# Nanobody designs against mycothiol acetyltransferase

The target was mycothiol acetyltransferase from the Terrabacteria group.

Target sequence: MGREVVIRKATITDAEGKGYVHYHSWNETYTGLIDQEYLDSRSLKKCIESAKNYPQNTYVAIVDNKVIGFSCYLKARDEDLKDAGEINAIYILKDYYGLGIGKRLMDVCYNELSEYSMISLWVLKSNKHAIDFYEHLGFAKDGKEKEIKISEKTKLNEIRMVLDKFR

Starting nanobody, numbered sequentially rather than by an antibody scheme: QVQLQESGGGLVQPGGSLRLSCAASGSDIRDYVVGWYRQAPGKQREPVAISDVGGETSYAEPVKGRFTISRDNAQNKVYLQMNSLKPEDTAVYYCWLYNIYLDDLSWGQGTQVTVSS

Folding the sequences together gives this model.
Amino acid sequence: MGREVVIRKATITDAEGKGYVHYHSWNETYTGLIDQEYLDSRSLKKCIESAKNYPQNTYVAIVDNKVIGFSCYLKARDEDLKDAGEINAIYILKDYYGLGIGKRLMDVCYNELSEYSMISLWVLKSNKHAIDFYEHLGFAKDGKEKEIKISEKTKLNEIRMVLDKFR
Amino acid sequence: QVQLQESGGGLVQPGGSLRLSCAASGSDIRDYVVGWYRQAPGKQREPVAISDVGGETSYAEPVKGRFTISRDNAQNKVYLQMNSLKPEDTAVYYCWLYNIYLDDLSWGQGTQVTVSS
């Protein structure tokens, strides 16, 4: 496989590709884990519109001039974490799994969050594949859980995982 | 499902100040990138200010040093303090909230700001 994967900061011109990945990877990831009625309510057009509003703090993975994955990073929002960064999203199109792209998208976030002693993320409790991926990267569950209301009848149960960069 | 209510717009003389407020309901703004856009008559909507979930802010060049975005997560409100107002700041100002993870974007109905003597 001589295909080159480029990982770089996103610009507004990547919004269409980011929206495409968010739409498809989100549905691929959460089929069977999140209510199908909610998944069916999502649209590609809305995902693209949303990506245009916030191009910041995003890396894209590109193969053959196509955005096929992205990751988002920021200062941790959780008040109990005083010196932490957060990886807020990471998605890769299913056809590009197993090529080390996930780790590379995480690595660029680690560099952007280098000033923090800890990195945190939230993951759907039932998403075993993502939890296994984060555990292989050294993240551990820290016992925090939360419920996110995504519609009038659907709530998500998420768990927090942390990577302590000093141990 | 997030609902947004802007207030604080009005008529003000050049050099004056206004504070816009945006009250959110239906979700916790702590989980959202928040921002303000504006649209002048006959022009496209343009960004004004953004506050990300970690609290970092950014501003459009025409408003840097004059406008300040802030949020009160406990009261679920977003603010835009506008100082040293100019006639070119005349526009409808829109509050918006965006959750990156859910790809959930919501807009308010807007509040009119008019800067004229």

All structures and binding outcomes here were computed predictions, and none was measured.

## Design 1: D103G

Replacing D103 in the binder's CDR3 with glycine gave a large predicted gain. The starting nanobody could not be placed reliably on the target, whereas this design could, with the G103 backbone hydrogen-bonded to target S50. Glycine has no side chain to accommodate and allows unusual backbone angles, so removing bulk, charge or strain may have let the loop settle. This design became the template, the best design so far, on which further changes were made.

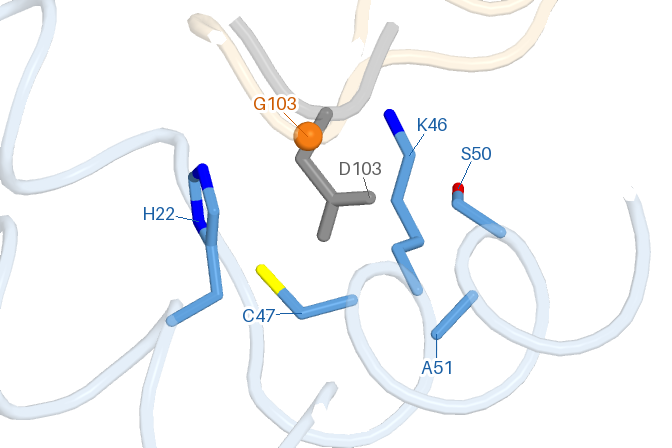
D103G beside target H22, K46, C47 and S50, with the old side chain in gray, the new residue in orange and the target in blue. These views use one predicted model apiece and draw its polar contacts as dashes; the description keeps to bonds found in a majority of the models.

## Design 2: I100E

I100E, also in CDR3, brought a predicted loss. The isoleucine had rested against target Y54, C72 and N88, with its backbone hydrogen-bonded to target H22. Glutamate kept that bond, reached target A89 and formed a salt bridge with target K18, but both it and binder D52 lost contact with target Y54. The salt bridge probably could not repay the lost packing and the cost of taking a charged group out of water. The template kept I100.

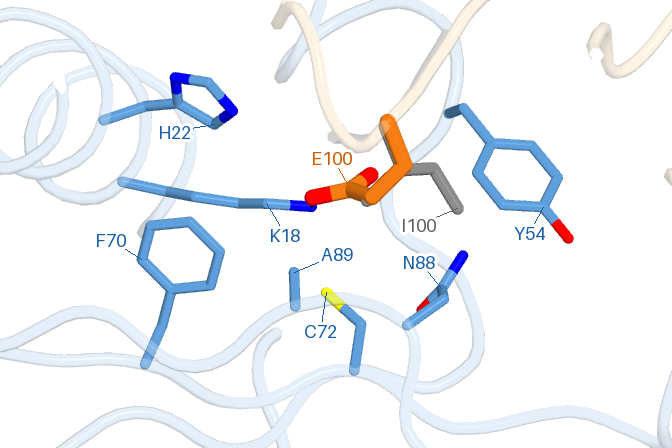
I100E among target K18, H22, Y54, C72, N88 and A89.

## Design 3: V53P

A large predicted gain followed from V53P in CDR2. Proline lay against target L74 and R77, just as valine had, and a new hydrogen bond appeared between binder E56 and target N57. These contacts hardly explained so large an effect. Because proline's ring restricts the backbone, it may have held CDR2 in a shape suited to the target. V53P joined the template.

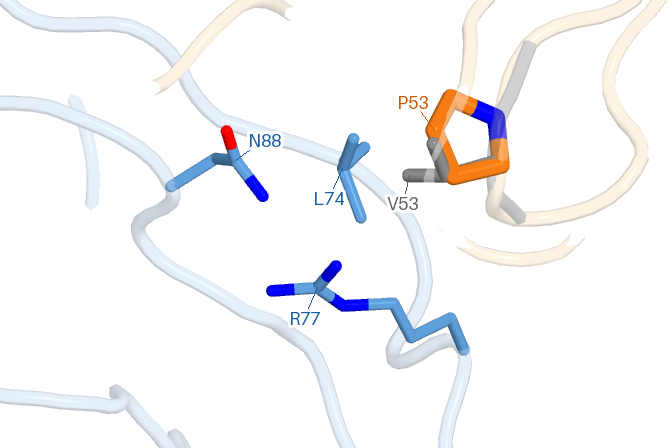
V53P next to target L74, R77 and N88.

## Design 4: Y98P+Y101N+L102Y

The CDR3 combination Y98P+Y101N+L102Y produced a large predicted loss. In the template, binder Y98 had pressed against target S50 and Y54, and binder L102 against target W26 and I150. Binder Y101 had contacted target W26, L156 and E158, hydrogen-bonding to E158 and, through its backbone, to target H22 and W26.

The changed nanobody had no dependable placement. Lost aromatic surface, a backbone constrained by proline or crowding by the new tyrosine could each have contributed, and none of the changes was kept.

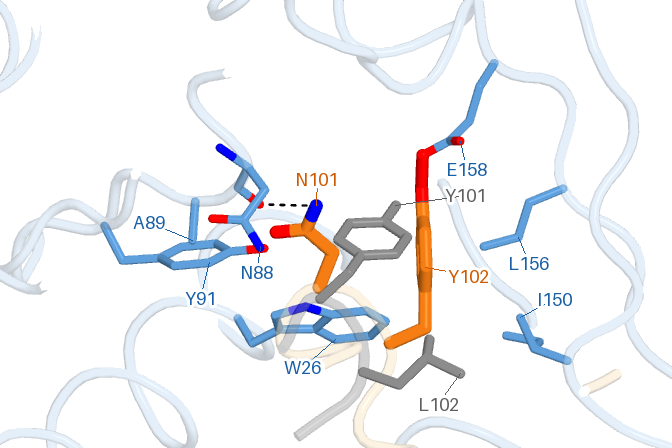
Y101N and L102Y with target W26, I150, L156 and E158.

## Design 5: I100E

Made on the template that now carried P53, I100E again gave a predicted loss. As before, glutamate paired with target K18 and stayed in contact with target H22, C72 and N88, but gave up isoleucine's packing against target Y54. Elsewhere, binder L105 reached target E49, while binder E56 lost its bond to target N57. The same result in both backgrounds suggested that nonpolar packing was worth more here than a charge pair. I100 stayed.

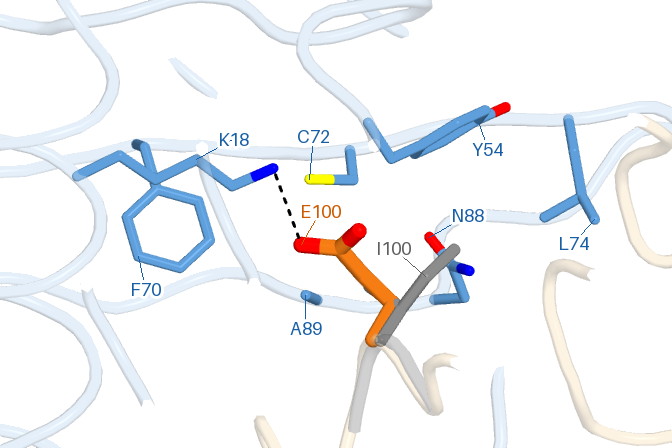
I100E with target K18, Y54, C72, L74 and N88.

## Design 6: N99S+Y101L+L105E

Together, N99S+Y101L+L105E in CDR3 yielded a predicted gain. Neither asparagine nor serine at binder position 99 touched the target consistently. Binder L101 gave up tyrosine's contacts with target L156 and E158, yet still leaned on target W26 and kept the backbone hydrogen bonds to target H22 and W26. Binder L105 had lain against target S50 and N53; glutamate stayed against S50 and hydrogen-bonded to N53, a plausible match for this polar patch.

Other contacts shifted too. Binder framework residue Y37 gained a hydrogen bond to the backbone of target N53, and binder W96 met target Y54. Binder I50 and D52 left that tyrosine, with D52 now touching target L74. No single change could be credited, and all three entered the template.

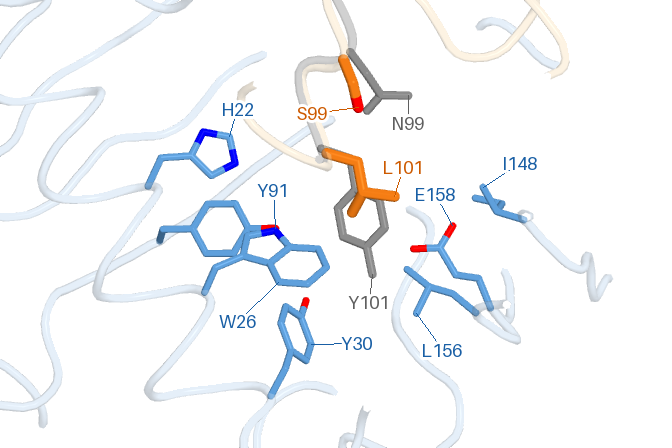
Y101L and N99S with target H22, W26, L156 and E158.

## Design 7: G103F

Putting phenylalanine into CDR3 with G103F led to a predicted loss. Glycine had only grazed target H22, K46, C47 and S50. The new ring packed against target H22, F70, A89 and Y91, and its backbone bonded to target S50. Binder L101 also reached target I148, but binder I100 traded its hold on target H22 and Y54 for contacts with target R77 and N88. The ring seemed to have gained its place by pushing the loop out of a better arrangement, so the template retained glycine.

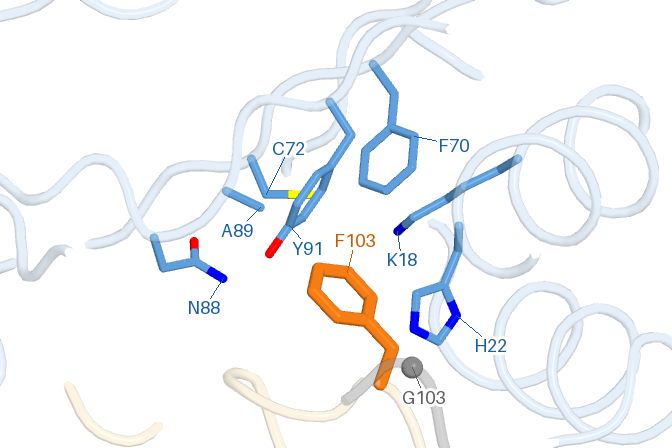
G103F among target H22, F70, A89 and Y91.

## Design 8: D52Y

D52Y in CDR2 left predicted binding about the same. Aspartate had touched target L74; tyrosine did so too, while also packing against target Y54 and hydrogen-bonding to target Q56. The backbone of binder L102 gained a bond to target R42, but binder P53 lost contact with target R77. These shifts may have offset one another, and the change was not carried forward.

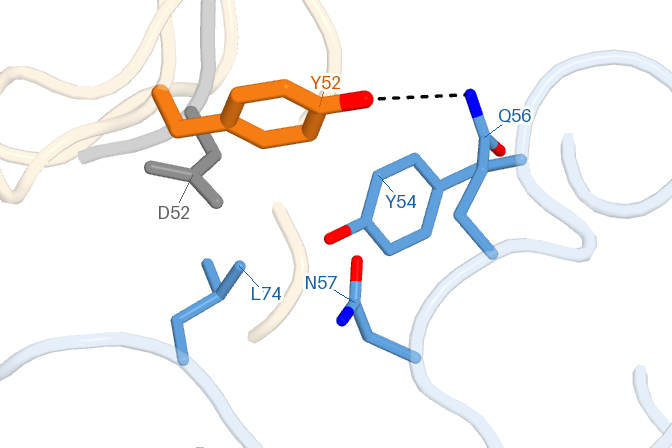
D52Y beside target Y54, Q56, N57 and L74.

## Design 9: G54E+Y98V+L102Y

Combining G54E in CDR2 with Y98V+L102Y in CDR3 caused a large predicted loss, and no reliable complex emerged. Binder G54 had skimmed target L74 through R77, where glutamate may not have fitted. Valine offered less reach than binder Y98 toward target S50 and Y54, and tyrosine added bulk where binder L102 had met target W26 and I150. Design 4 had also replaced Y98 and included L102Y, which cast suspicion on both positions without separating them. The template was unchanged.

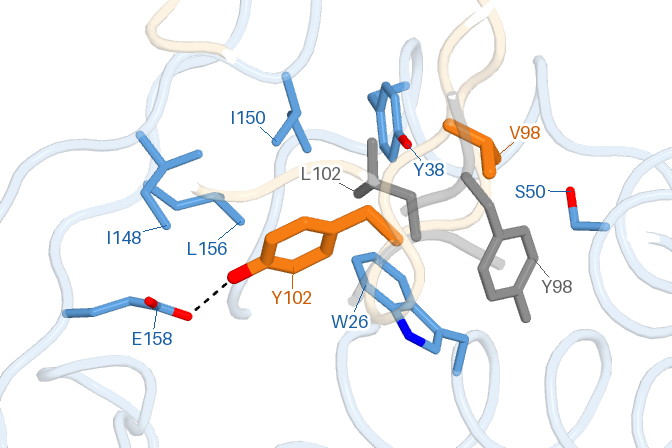
L102Y and Y98V with target W26, Y38, S50 and I150.

## Design 10: S27A+D52P+E56T

Predicted binding held steady with S27A+D52P+E56T, which spanned CDR1 and CDR2. Binder S27 and E56 had only brushed target K149 and K75, respectively, and their replacements made no lasting contact. Binder P52 touched target L74 as aspartate had, and binder I50 regained contact with target Y54. Taken with D52Y, this suggested that binder position 52 accepted quite different side chains. None of these changes was adopted.

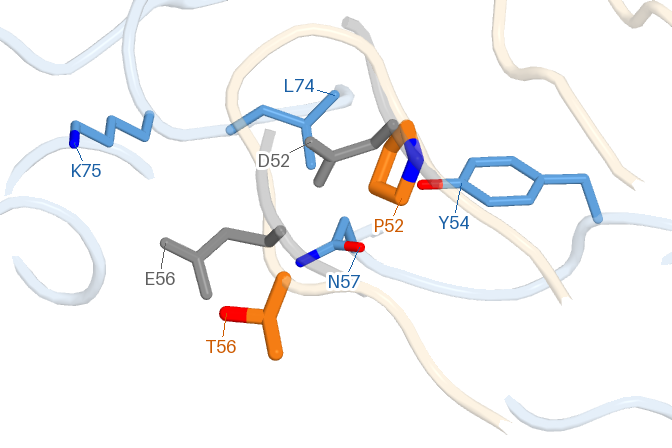
D52P and E56T near target Y54, N57, L74 and K75.

## Design 11: D104R

Reversing a CDR3 charge with D104R was neutral for predicted binding. Aspartate had made glancing contact with target S50, and arginine only lightly touched target Y38, S50 and I150, while binder D52 slipped off target L74. Neither side chain formed a salt bridge with the target, which probably explained why the sign of the charge mattered so little. The template kept D104.

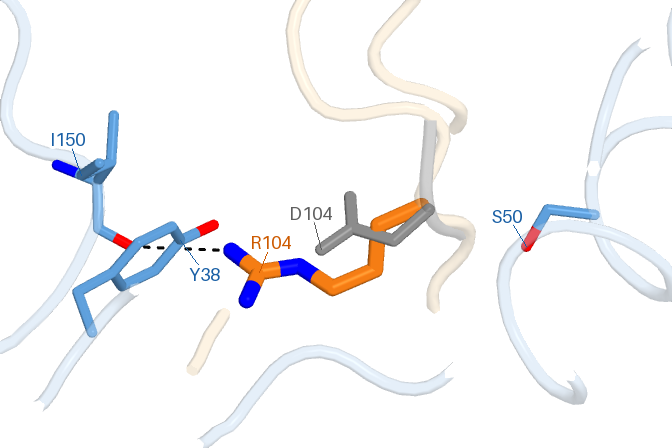
D104R near target Y38, S50 and I150.

## Design 12: D31W

D31W in CDR1 gave neither a predicted gain nor a loss. Aspartate had formed salt bridges with target R77 and K146. Tryptophan instead lay against target R77, D78 and K146, with a backbone hydrogen bond to R77. Arginine and lysine have long hydrocarbon stems as well as charged tips, so packing against them may have compensated for the lost charge pairing. D31 remained.

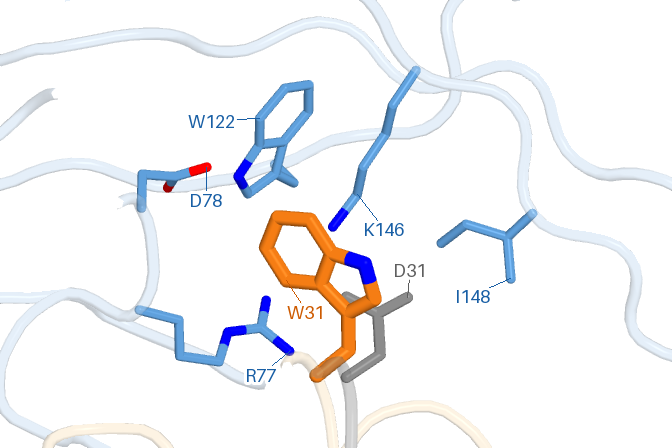
D31W with target R77, D78 and K146.

## Design 13: I50T+G54L+I100P

I50T+G54L in CDR2, joined by I100P in CDR3, resulted in a large predicted loss, leaving the binder's position uncertain. Binder I50 had made only faint contact with target Q56, as had binder G54 with target L74 through R77. Binder I100, however, had packed against target Y54, C72 and N88 and bonded to target H22 through its backbone. Proline restricts the backbone and lacks an amide hydrogen, making I100P a plausible cause, although the CDR2 changes could not be excluded. All three were dropped.

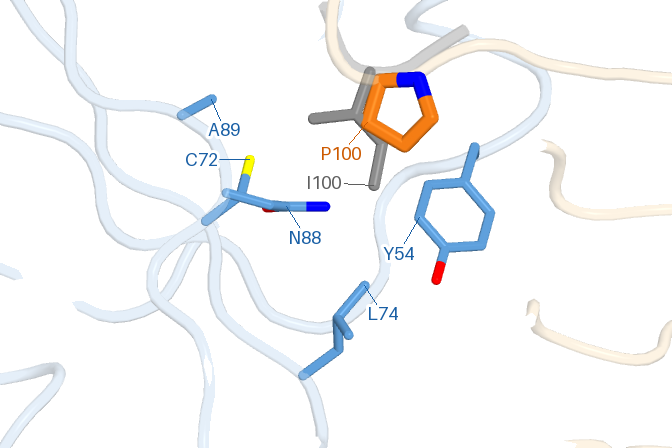
I100P among target Y54, C72, L74, N88 and A89.

## Design 14: V33K

On its own, V33K in CDR1 produced a large predicted loss. Valine had sat against target Y54, the ring also contacted by binder W96, Y98 and I100. With lysine there, the nanobody could no longer be placed with confidence. A long, charged side chain probably disrupted this largely nonpolar cluster, and the template kept valine.

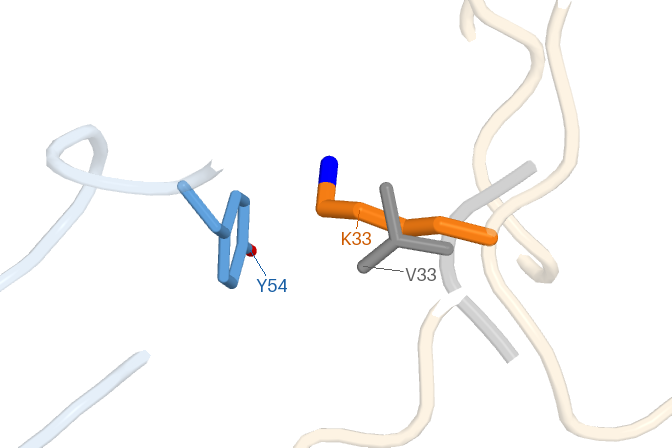
V33K beside target Y54.

## Design 15: E105Q

Removing a CDR3 charge with E105Q made little difference to predicted binding. Like glutamate, glutamine rested against target S50 and hydrogen-bonded to target N53, and it added a backbone bond to S50. The negative charge therefore appeared dispensable when shape and hydrogen bonding were preserved. The template retained E105.

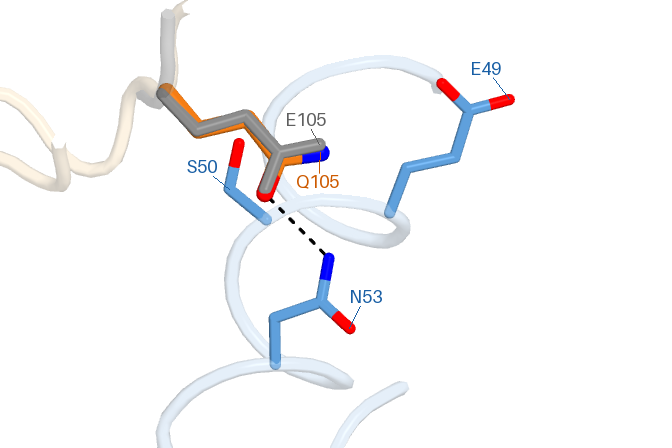
E105Q with target E49, S50 and N53.

## The final design: V53P+N99S+Y101L+D103G+L105E

Design 6 was the best overall, with a large predicted gain over the starting nanobody and a confidently modelled interface.

Final sequence: QVQLQESGGGLVQPGGSLRLSCAASGSDIRDYVVGWYRQAPGKQREPVAISDPGGETSYAEPVKGRFTISRDNAQNKVYLQMNSLKPEDTAVYYCWLYSILLGDESWGQGTQVTVSS

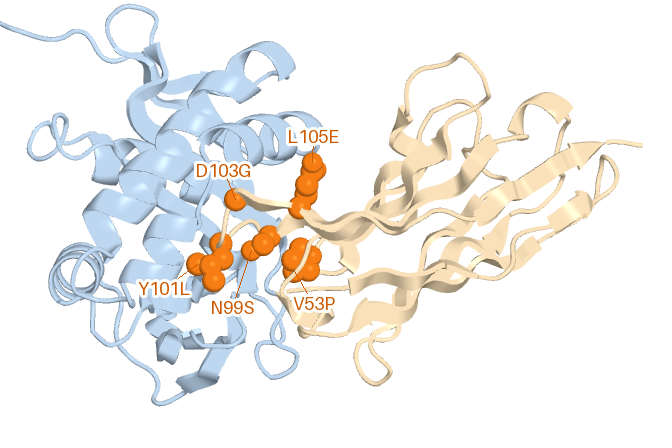
The whole final complex, with the target in pale blue, the binder in pale orange and side chains that differ from the start as orange spheres.

## What this target wanted from a binder

The predictions favored nonpolar and aromatic side chains around target Y54, supplied by binder V33, W96, Y98 and I100. Binder L101 and L102 covered target W26, with L102 also reaching target I150, while backbone hydrogen bonds tied CDR3 to target H22 and W26. The largest predicted gains came from glycine at binder position 103 and proline at 53, suggesting that loop shape mattered alongside contact chemistry.

Hydrogen-bonding side chains suited target N53, which was met by binder Y37 and by either glutamate or glutamine at 105. Target R77 and K146 accepted aspartate or tryptophan at binder position 31. Binder positions 27, 52, 56 and 104 tolerated the changes tried without benefiting from them.

The predictions argued against lysine at binder position 33, glutamate at 100, and aspartate or phenylalanine at 103. Replacing binder Y98 or G54, or introducing I100P or L102Y, also looked risky, though these were tried only in combinations. Overall, the predictions favored preserving the packing around target Y54 over adding a salt bridge or a larger side chain at its expense.